User: The target is a bacterial DUF779 domain-containing protein: MVETLSILKPGPIEEFPDLVYVLKHPGTGRYGCFCHDGVHGLACFSTEGGAFRFSEWIDLSGMQSLEMSFDEAREVAKGRPMPVVALMLLDSIREPKVHFVR
The starting antibody Fv is: VH: QVQLVESGGGVVRPGRSLRLSCAASGFTYSVGPSNWVRQAPGKGLEWVAYIKSDGSEKYYRDSVKGRFTISRDDSKNTLYLQMNSLRTEDTAVYYCARRLFKIISGEIFLIEMEVWGLGTTVTVSS VL: DIVMTQSPLSLSVTPGEPASISCRSSQSLYRPVLGYMLDWYLQKPGHSPQLLIYLNSMRASGVPDRFSGSGSGTEYTLKISRVEAEDVGVYYCMQTYQFPYTFGQGTKLEIK

Computed backbone of the complex, before any changes:
């Protein structure tokens, strides 16, 4: 090794990407939420294509995907009333990744 | 409680028309895509038609294309199936099935809930 | 059209024992994000159908956890861990991968 490696490496992102897509109804301001194994969470996706595929399958008229950072999505989830307790990554609907915000 | 009630079934001769209605009541849900499914006496289930939540896309099984039209009127919370040029093989109980999304504390919950009506009987015979 | 084939077509089970129903599709039902686009329904005697399982493995609202779905490729299975008298009826699989949607021919479950 020619030099000492950087002592501070960035911490791993906790299985969430830096950017995510959430679903929102612009007319009502309602967000799309999901329940898995009794946990209620704000639904999000790592790619626009994944969000689109899920949105087409659920077919809720007027839902719009919004790109935001992981930190922004976490703050959105924190601002949701009960029973929402998490941010929920649905890149595989069978195996959601859950980040609790409460 | 969510309730779907079909109506408009009856006994008719081949070549006649009927219009089925599926009225919904008691909703605290957003309504998604909707289907008509039929079941001939003593037989299994058969999908008939589908309509997208905004009405922009409609699909039919081949045996009813050109004869049946699915539609929805969300102001009346009602799904329709217009059945023209009826044939004896259209004899069945007709069910409406609608996907619902719960609204909890101002948010839309994407929990799968599908509600079926009680069915309405269509008999096409000479 | 995608053909859905169920087996067995009839099943007799002692109360409290497990039951298993198979469904085979003529092609894969897989889509990214969603998984396998296959639903399971129960039609109890004298009643309209009710959704049990969607997307192969997701239990519908209000369905007891003794019901589970699994499978991949073209082979799918509905399992009931402990059959109860109220589980009597005809079980159908249905694919929602493409139009026209198609059902299996049904599996009648009875109590011994």
Where does it sit on the target?

Reply: Read every effect on binding here as a prediction, drawn from structures that are themselves computed. Numbering is sequential along each chain. Heavy-chain CDR-H3 pairs its backbone with the target strand at Tyr31 and Cys33 and reaches a helix bearing target Phe54, Trp57 and Ile58. CDR-H2 meets target Asp59, while the light-chain loops cover the helix and target Ile93.

User: What does heavy-chain Phe109Tyr/Glu112Gly do in the first trial?

Reply: The pair is predicted to be helpful, and this design becomes the parent. In CDR-H3, Tyr109 keeps the ring's contacts with target Cys33 and His40, trades Val84 for Phe34 and Cys35, and hydrogen-bonds to His40. Gly112 gives up the glutamate's contact with target Trp57. The added hydroxyl may explain the gain, but neither mutation is tested alone.

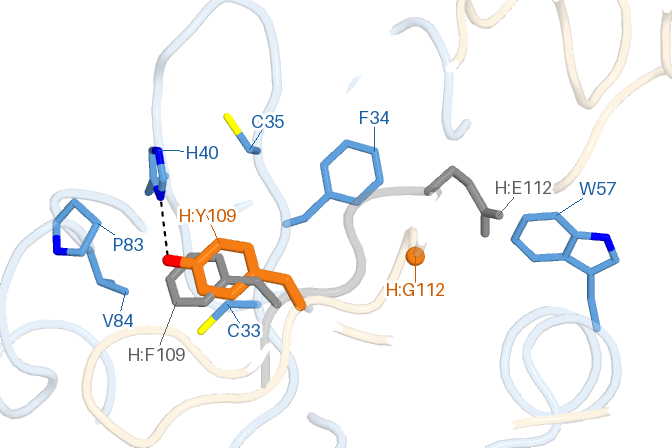
Heavy-chain Phe109Tyr/Glu112Gly near target His40 and Trp57, with old side chains gray, new ones orange and target residues blue. The close-ups each come from a single predicted structure, whose polar contacts are dashed; a bond that most other predictions lack is treated as absent in the text.

User: How about heavy-chain Phe101Gln/Tyr109Leu?

Reply: This design is predicted to bind more weakly, so the parent stays. Phe101 in CDR-H3 lies against target Ile58 and Leu60, whereas the polar glutamine finds no lasting partner. Leu109 retains only target Phe34 and cannot hydrogen-bond to His40. Losing either aromatic ring could be responsible.

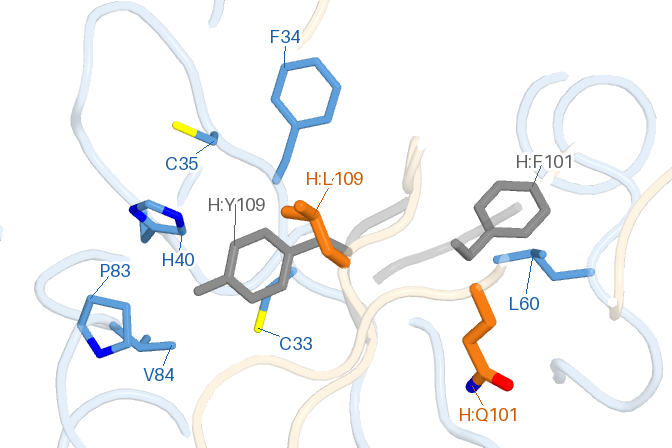
Heavy-chain Phe101Gln/Tyr109Leu with target Phe34, His40 and Leu60.

User: And heavy-chain Ile111Glu?

Reply: By the model, it is more likely to bind, and it is carried forward. The CDR-H3 isoleucine touches target Phe34, Phe54, Trp57 and Ile93. Glutamate keeps Phe34 and turns to target Cys35, hydrogen-bonding to its backbone, while heavy-chain Arg99 gains contact with target Ile58. A well-placed polar bond apparently outweighs the lost hydrophobic packing.

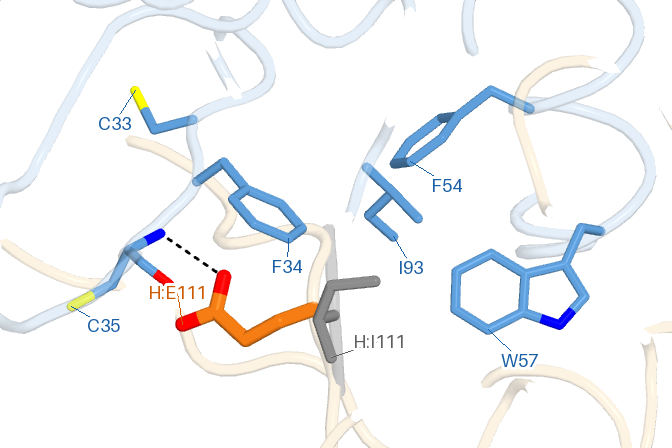
Heavy-chain Ile111Glu among target Phe34, Cys35, Phe54 and Trp57.

User: What happens with heavy-chain Gly106Gln/Leu110Tyr plus light-chain Met37Phe?

Reply: Predicted binding is much weaker, and the set is dropped. In CDR-H3, Gln106 reaches target Pro81 and Tyr110 keeps the leucine's contacts, while Phe37 in CDR-L1 settles against target Trp57. Elsewhere, heavy-chain Tyr50 and Ser53 lose hydrogen bonds to target Asp59 and Ser61, respectively. The added bulk may shift the fit, though the local contacts do not explain so large a loss.

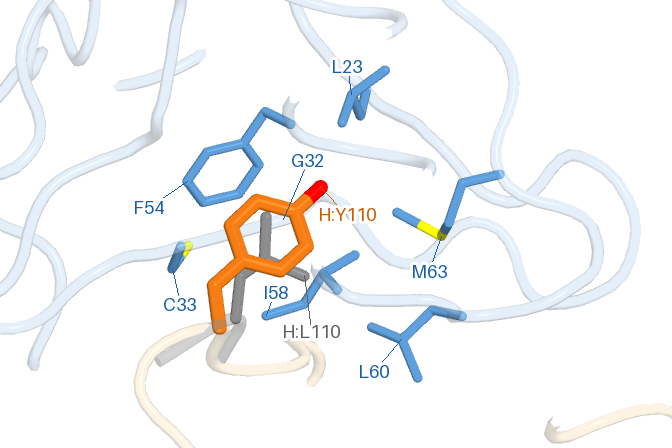
Heavy-chain Leu110Tyr beside target Gly32, Phe54 and Ile58.

User: What about heavy-chain Ser30Ile/Pro33Ser/Gly112Gln?

Reply: The combination is predicted to bind more tightly and becomes the parent. Gln112 restores a contact with target Trp57 that glycine lacks. In CDR-H1, position 30 still only grazes target Leu60, and Ser33 has less contact with target Asp59 than proline does. The heavy-chain Gly106 backbone also gains a hydrogen bond to target Arg30. Gln112 is a plausible contributor, but the trial does not isolate it.

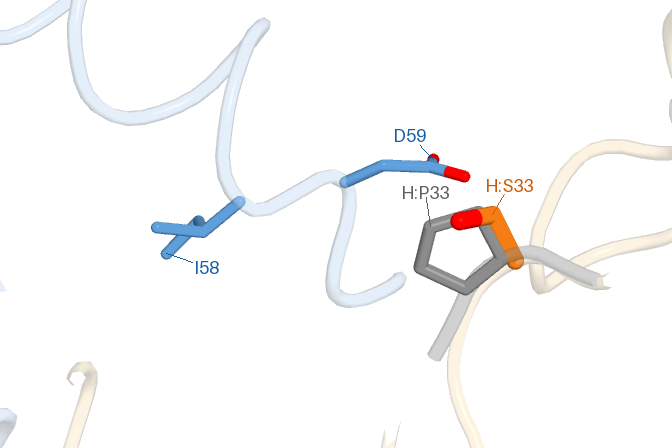
Heavy-chain Pro33Ser beside target Ile58 and Asp59.

User: How does heavy-chain Ser53Ile with light-chain Leu34Phe fare?

Reply: It is far less likely to bind, by the model, and is set aside. Ser53 in CDR-H2 hydrogen-bonds to the side chain of target Asp59 and the backbones of Asp59 and Ser61. Isoleucine packs there but, lacking a hydroxyl, keeps only the bond from its own backbone. In CDR-L1, Phe34 adds target Arg53 and Arg94 as its neighbors Pro32 and Val33 lose contacts. Either disturbance could matter.

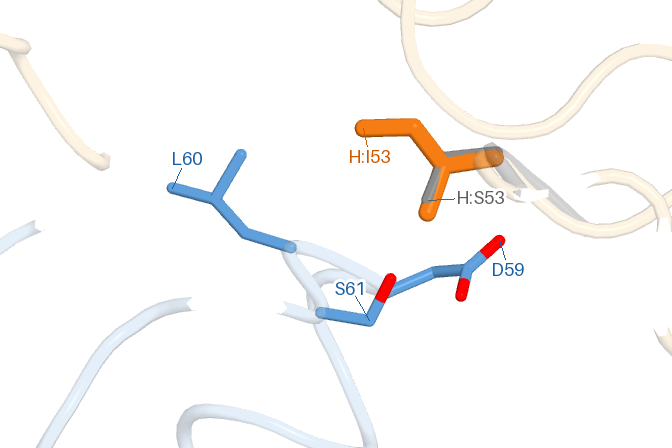
Heavy-chain Ser53Ile with target Asp59, Leu60 and Ser61.

User: What does heavy-chain Leu110Asp do?

Reply: This mutation is predicted to be very harmful, so leucine stays. Leu110 rests on target Gly32, Phe54 and Ile58 and pairs its backbone with Cys33. Aspartate keeps only Ile58, and neighboring heavy-chain Tyr109 loses its bond to target His40. A charge in this hydrophobic patch probably unsettles the surrounding loop.

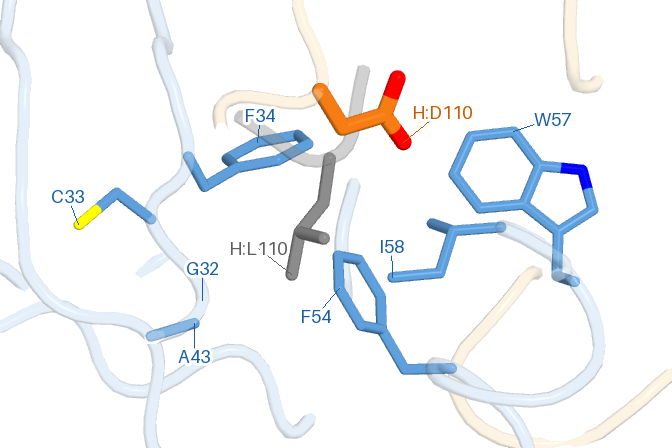
Heavy-chain Leu110Asp near target Cys33, Phe54 and Ile58.

User: And heavy-chain Arg99Phe/Glu111Asp with light-chain Val33Ala?

Reply: The model makes this one less likely to bind, and the parent stands. Arg99 in CDR-H3 contacts target Trp57 and Ile58 and bonds to the Trp57 backbone; phenylalanine makes no stable contact. Asp111 preserves the glutamate's interactions. Light-chain Ala33 loses the valine's packing on target Gly50 and Phe54 and its backbone bond with Ile93. That suggests heavy-chain 99 or light-chain 33 as the cause.

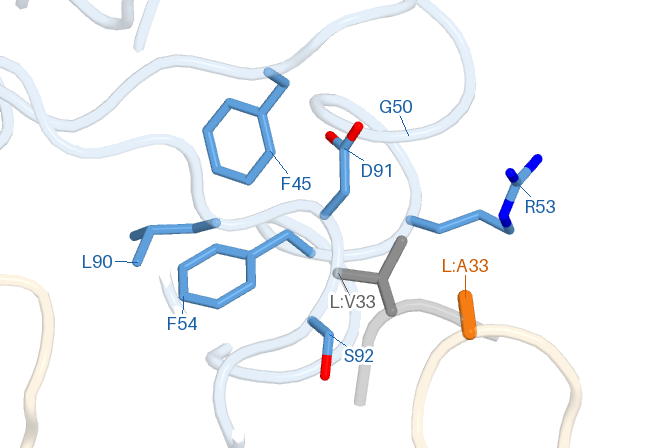
Light-chain Val33Ala among target Gly50, Arg53, Phe54 and Asp91.

User: What about light-chain Ser57Thr?

Reply: It is predicted to be harmless but no improvement, so the parent keeps serine. Either residue at this CDR-L2 position only brushes target Arg94, which probably leaves the extra methyl group little to affect.

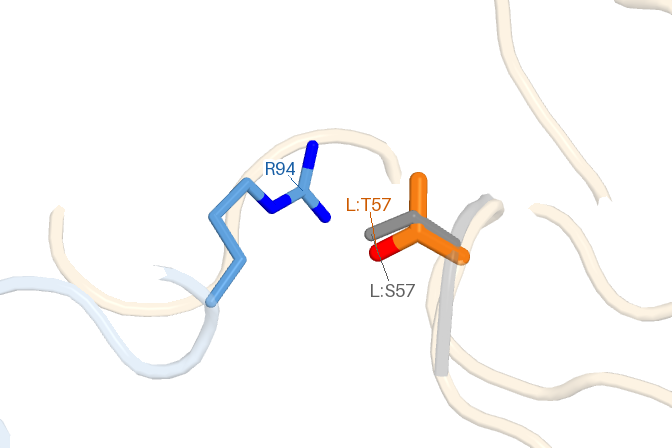
Light-chain Ser57Thr beside target Arg94.

User: What comes of heavy-chain Val31Thr/Leu110Gly?

Reply: The design is predicted to bind much more weakly and is discarded. Position 31 in CDR-H1 has no consistent target contact either way. Gly110 keeps the backbone pairing with target Cys33 but loses the packing on Gly32, Phe54 and Ile58, and heavy-chain Glu111 loses its bond to target Cys35. The missing leucine is the likelier cause, suggesting that backbone pairing alone is insufficient.

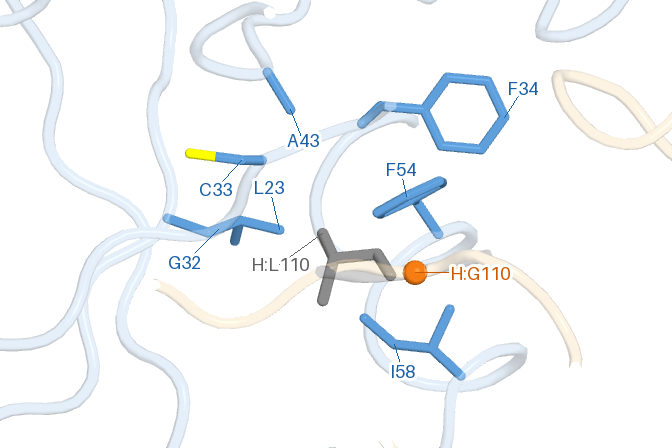
Heavy-chain Leu110Gly with target Gly32, Cys33, Phe54 and Ile58.

User: How about heavy-chain Asp54Thr/Ser105His/Tyr109Arg?

Reply: Together they are predicted to be very harmful, and none is kept. Position 54 in CDR-H2 stays at the fringe of target Ser61, and His105 in CDR-H3 reproduces the serine's contacts with target Pro81 and Met82. Arg109 loses the tyrosine's close packing and its bond to target His40, making it the main suspect.

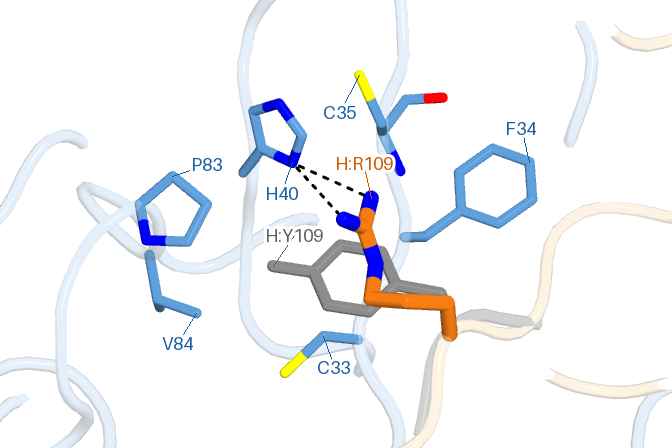
Heavy-chain Tyr109Arg near target Cys33, Cys35 and His40.

User: And heavy-chain Gly106Glu/Glu107Tyr/Ile108Val?

Reply: Weaker binding is predicted, leaving the parent in place. Glu106 takes over the salt bridge to target Arg80 from position 107, where tyrosine now lies against target Tyr31, Cys33, Arg80 and Val84. Val108 keeps the strand pairing but trades target Arg30 for Met63. Heavy-chain Ser105 loses target Pro81 and Met82, so the rearranged CDR-H3 tip may cost more than it recovers.

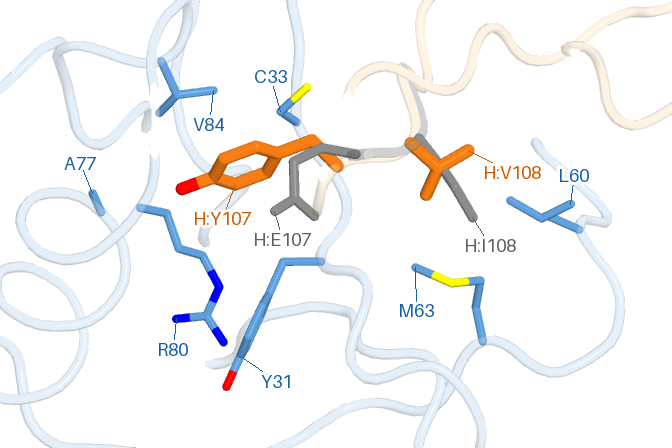
Heavy-chain Glu107Tyr/Ile108Val with target Tyr31, Cys33, Leu60 and Arg80.

User: What does heavy-chain Asp54Lys/Arg99Lys do?

Reply: It makes the design less likely to bind, by the model, and is not adopted. Lys54 comes closer to target Ser61, but Lys99 loses the arginine's hold on target Trp57 and Ile58. Positive charge alone seems insufficient at 99, where arginine's longer reach and flat guanidinium group may matter, although position 54 could share the blame.

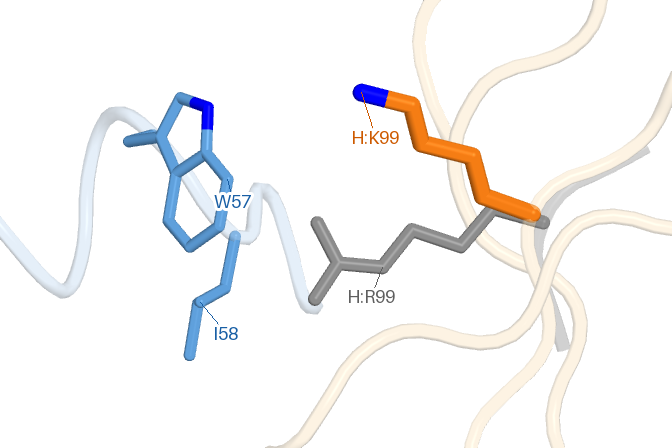
Heavy-chain Arg99Lys beside target Trp57 and Ile58.

User: What about heavy-chain Tyr109Arg on its own?

Reply: Alone, it is predicted to bind far more weakly, so tyrosine remains. Arginine merely skims target Cys33 and His40, giving up Phe34, Cys35 and the His40 hydrogen bond. This mutation is thus enough for a large predicted loss without its earlier companions. A flexible, charged side chain seems a poor substitute for the ring.

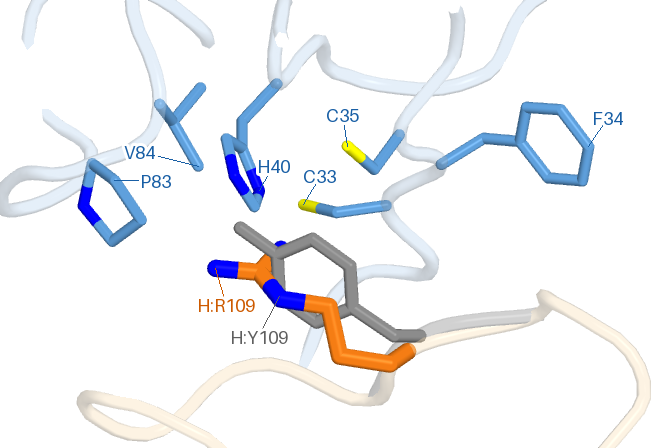
Heavy-chain Tyr109Arg with target Cys33, Phe34, Cys35 and His40.

User: How does heavy-chain Leu110Gly/Glu111Pro fare?

Reply: By the model it is much less likely to bind, and the parent is unchanged. Gly110 loses both the leucine's packing and the backbone pairing with target Cys33. Pro111 contacts target Trp57 and Ile58 in place of Phe34 and Cys35. Glycine and proline are both poor strand formers, so they may disrupt this segment's shape as well as remove useful side chains.

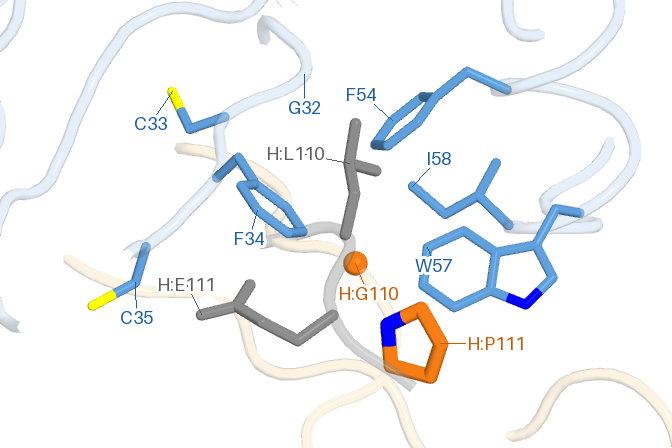
Heavy-chain Leu110Gly/Glu111Pro near target Cys33, Cys35, Trp57 and Ile58.

User: And heavy-chain Ser53Lys/Arg99Met/Ile108Ala?

Reply: This set is predicted to be very harmful and is rejected. Lys53 keeps only its backbone bond to target Asp59, and Met99 does not hold target Trp57 or Ile58. Ala108 still pairs with the target strand but no longer reaches Arg30 or Leu60. Each mutation removes side-chain contacts, and their costs cannot be separated.

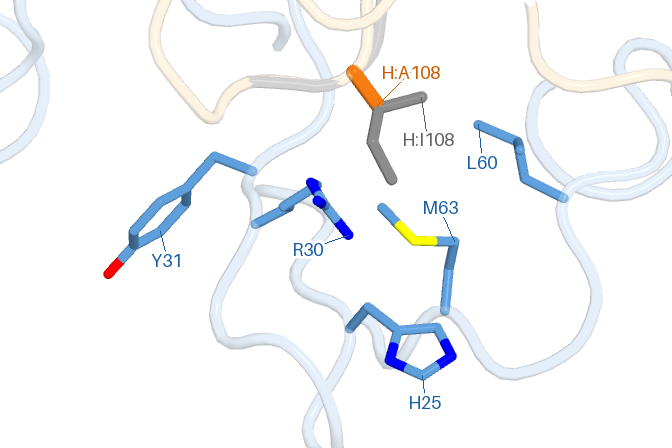
Heavy-chain Ile108Ala among target Arg30, Tyr31 and Leu60.

User: Which design comes out best overall?

Reply: It is the parent from the fifth trial, predicted to bind much more tightly than the start. It carries heavy-chain Ser30Ile/Pro33Ser/Phe109Tyr/Ile111Glu/Glu112Gln and no light-chain mutation.
Its sequence is: VH: QVQLVESGGGVVRPGRSLRLSCAASGFTYIVGSSNWVRQAPGKGLEWVAYIKSDGSEKYYRDSVKGRFTISRDDSKNTLYLQMNSLRTEDTAVYYCARRLFKIISGEIYLEQMEVWGLGTTVTVSS VL: DIVMTQSPLSLSVTPGEPASISCRSSQSLYRPVLGYMLDWYLQKPGHSPQLLIYLNSMRASGVPDRFSGSGSGTEYTLKISRVEAEDVGVYYCMQTYQFPYTFGQGTKLEIK

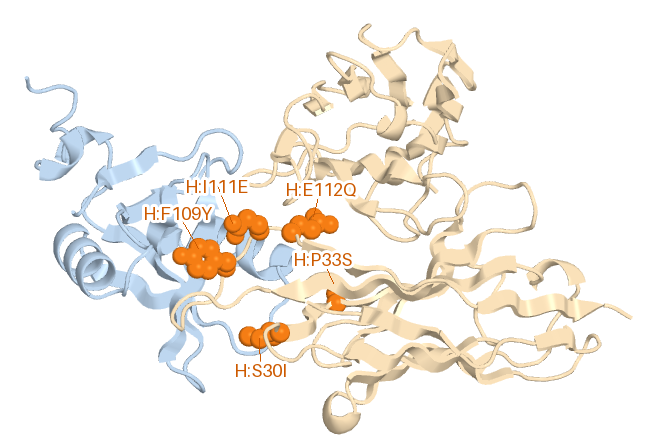
The whole final complex, with the target pale blue, the binder pale orange and side chains that differ from the start as orange spheres.

User: What does this target want from a binder?

Reply: The predictions favor a CDR-H3 that pairs with target Tyr31 and Cys33 through the backbones of heavy-chain Ile108 and Leu110. Along that heavy-chain stretch, they favor tyrosine at 109 to pack and bond with target His40, leucine at 110 against target Phe54 and Ile58, and glutamate at 111 to accept a hydrogen bond from the target Cys35 backbone.

Support for other positions is less direct, because they change only in combinations. Heavy-chain Arg99, Phe101 and Gln112 cover the target surface around Trp57 and Ile58, heavy-chain Glu107 pairs with target Arg80, and heavy-chain Ser53 offers a small hydroxyl side chain to target Asp59. Light-chain Val33 and Leu34 supply aliphatic packing on the helix.

The clearest things to avoid are arginine at heavy-chain 109 and aspartate at 110. Designs with glycine or tyrosine at heavy-chain 110, a larger residue at 53, a smaller one at 108 or any tested replacement of Arg99 are also predicted to bind more weakly, though always alongside other mutations.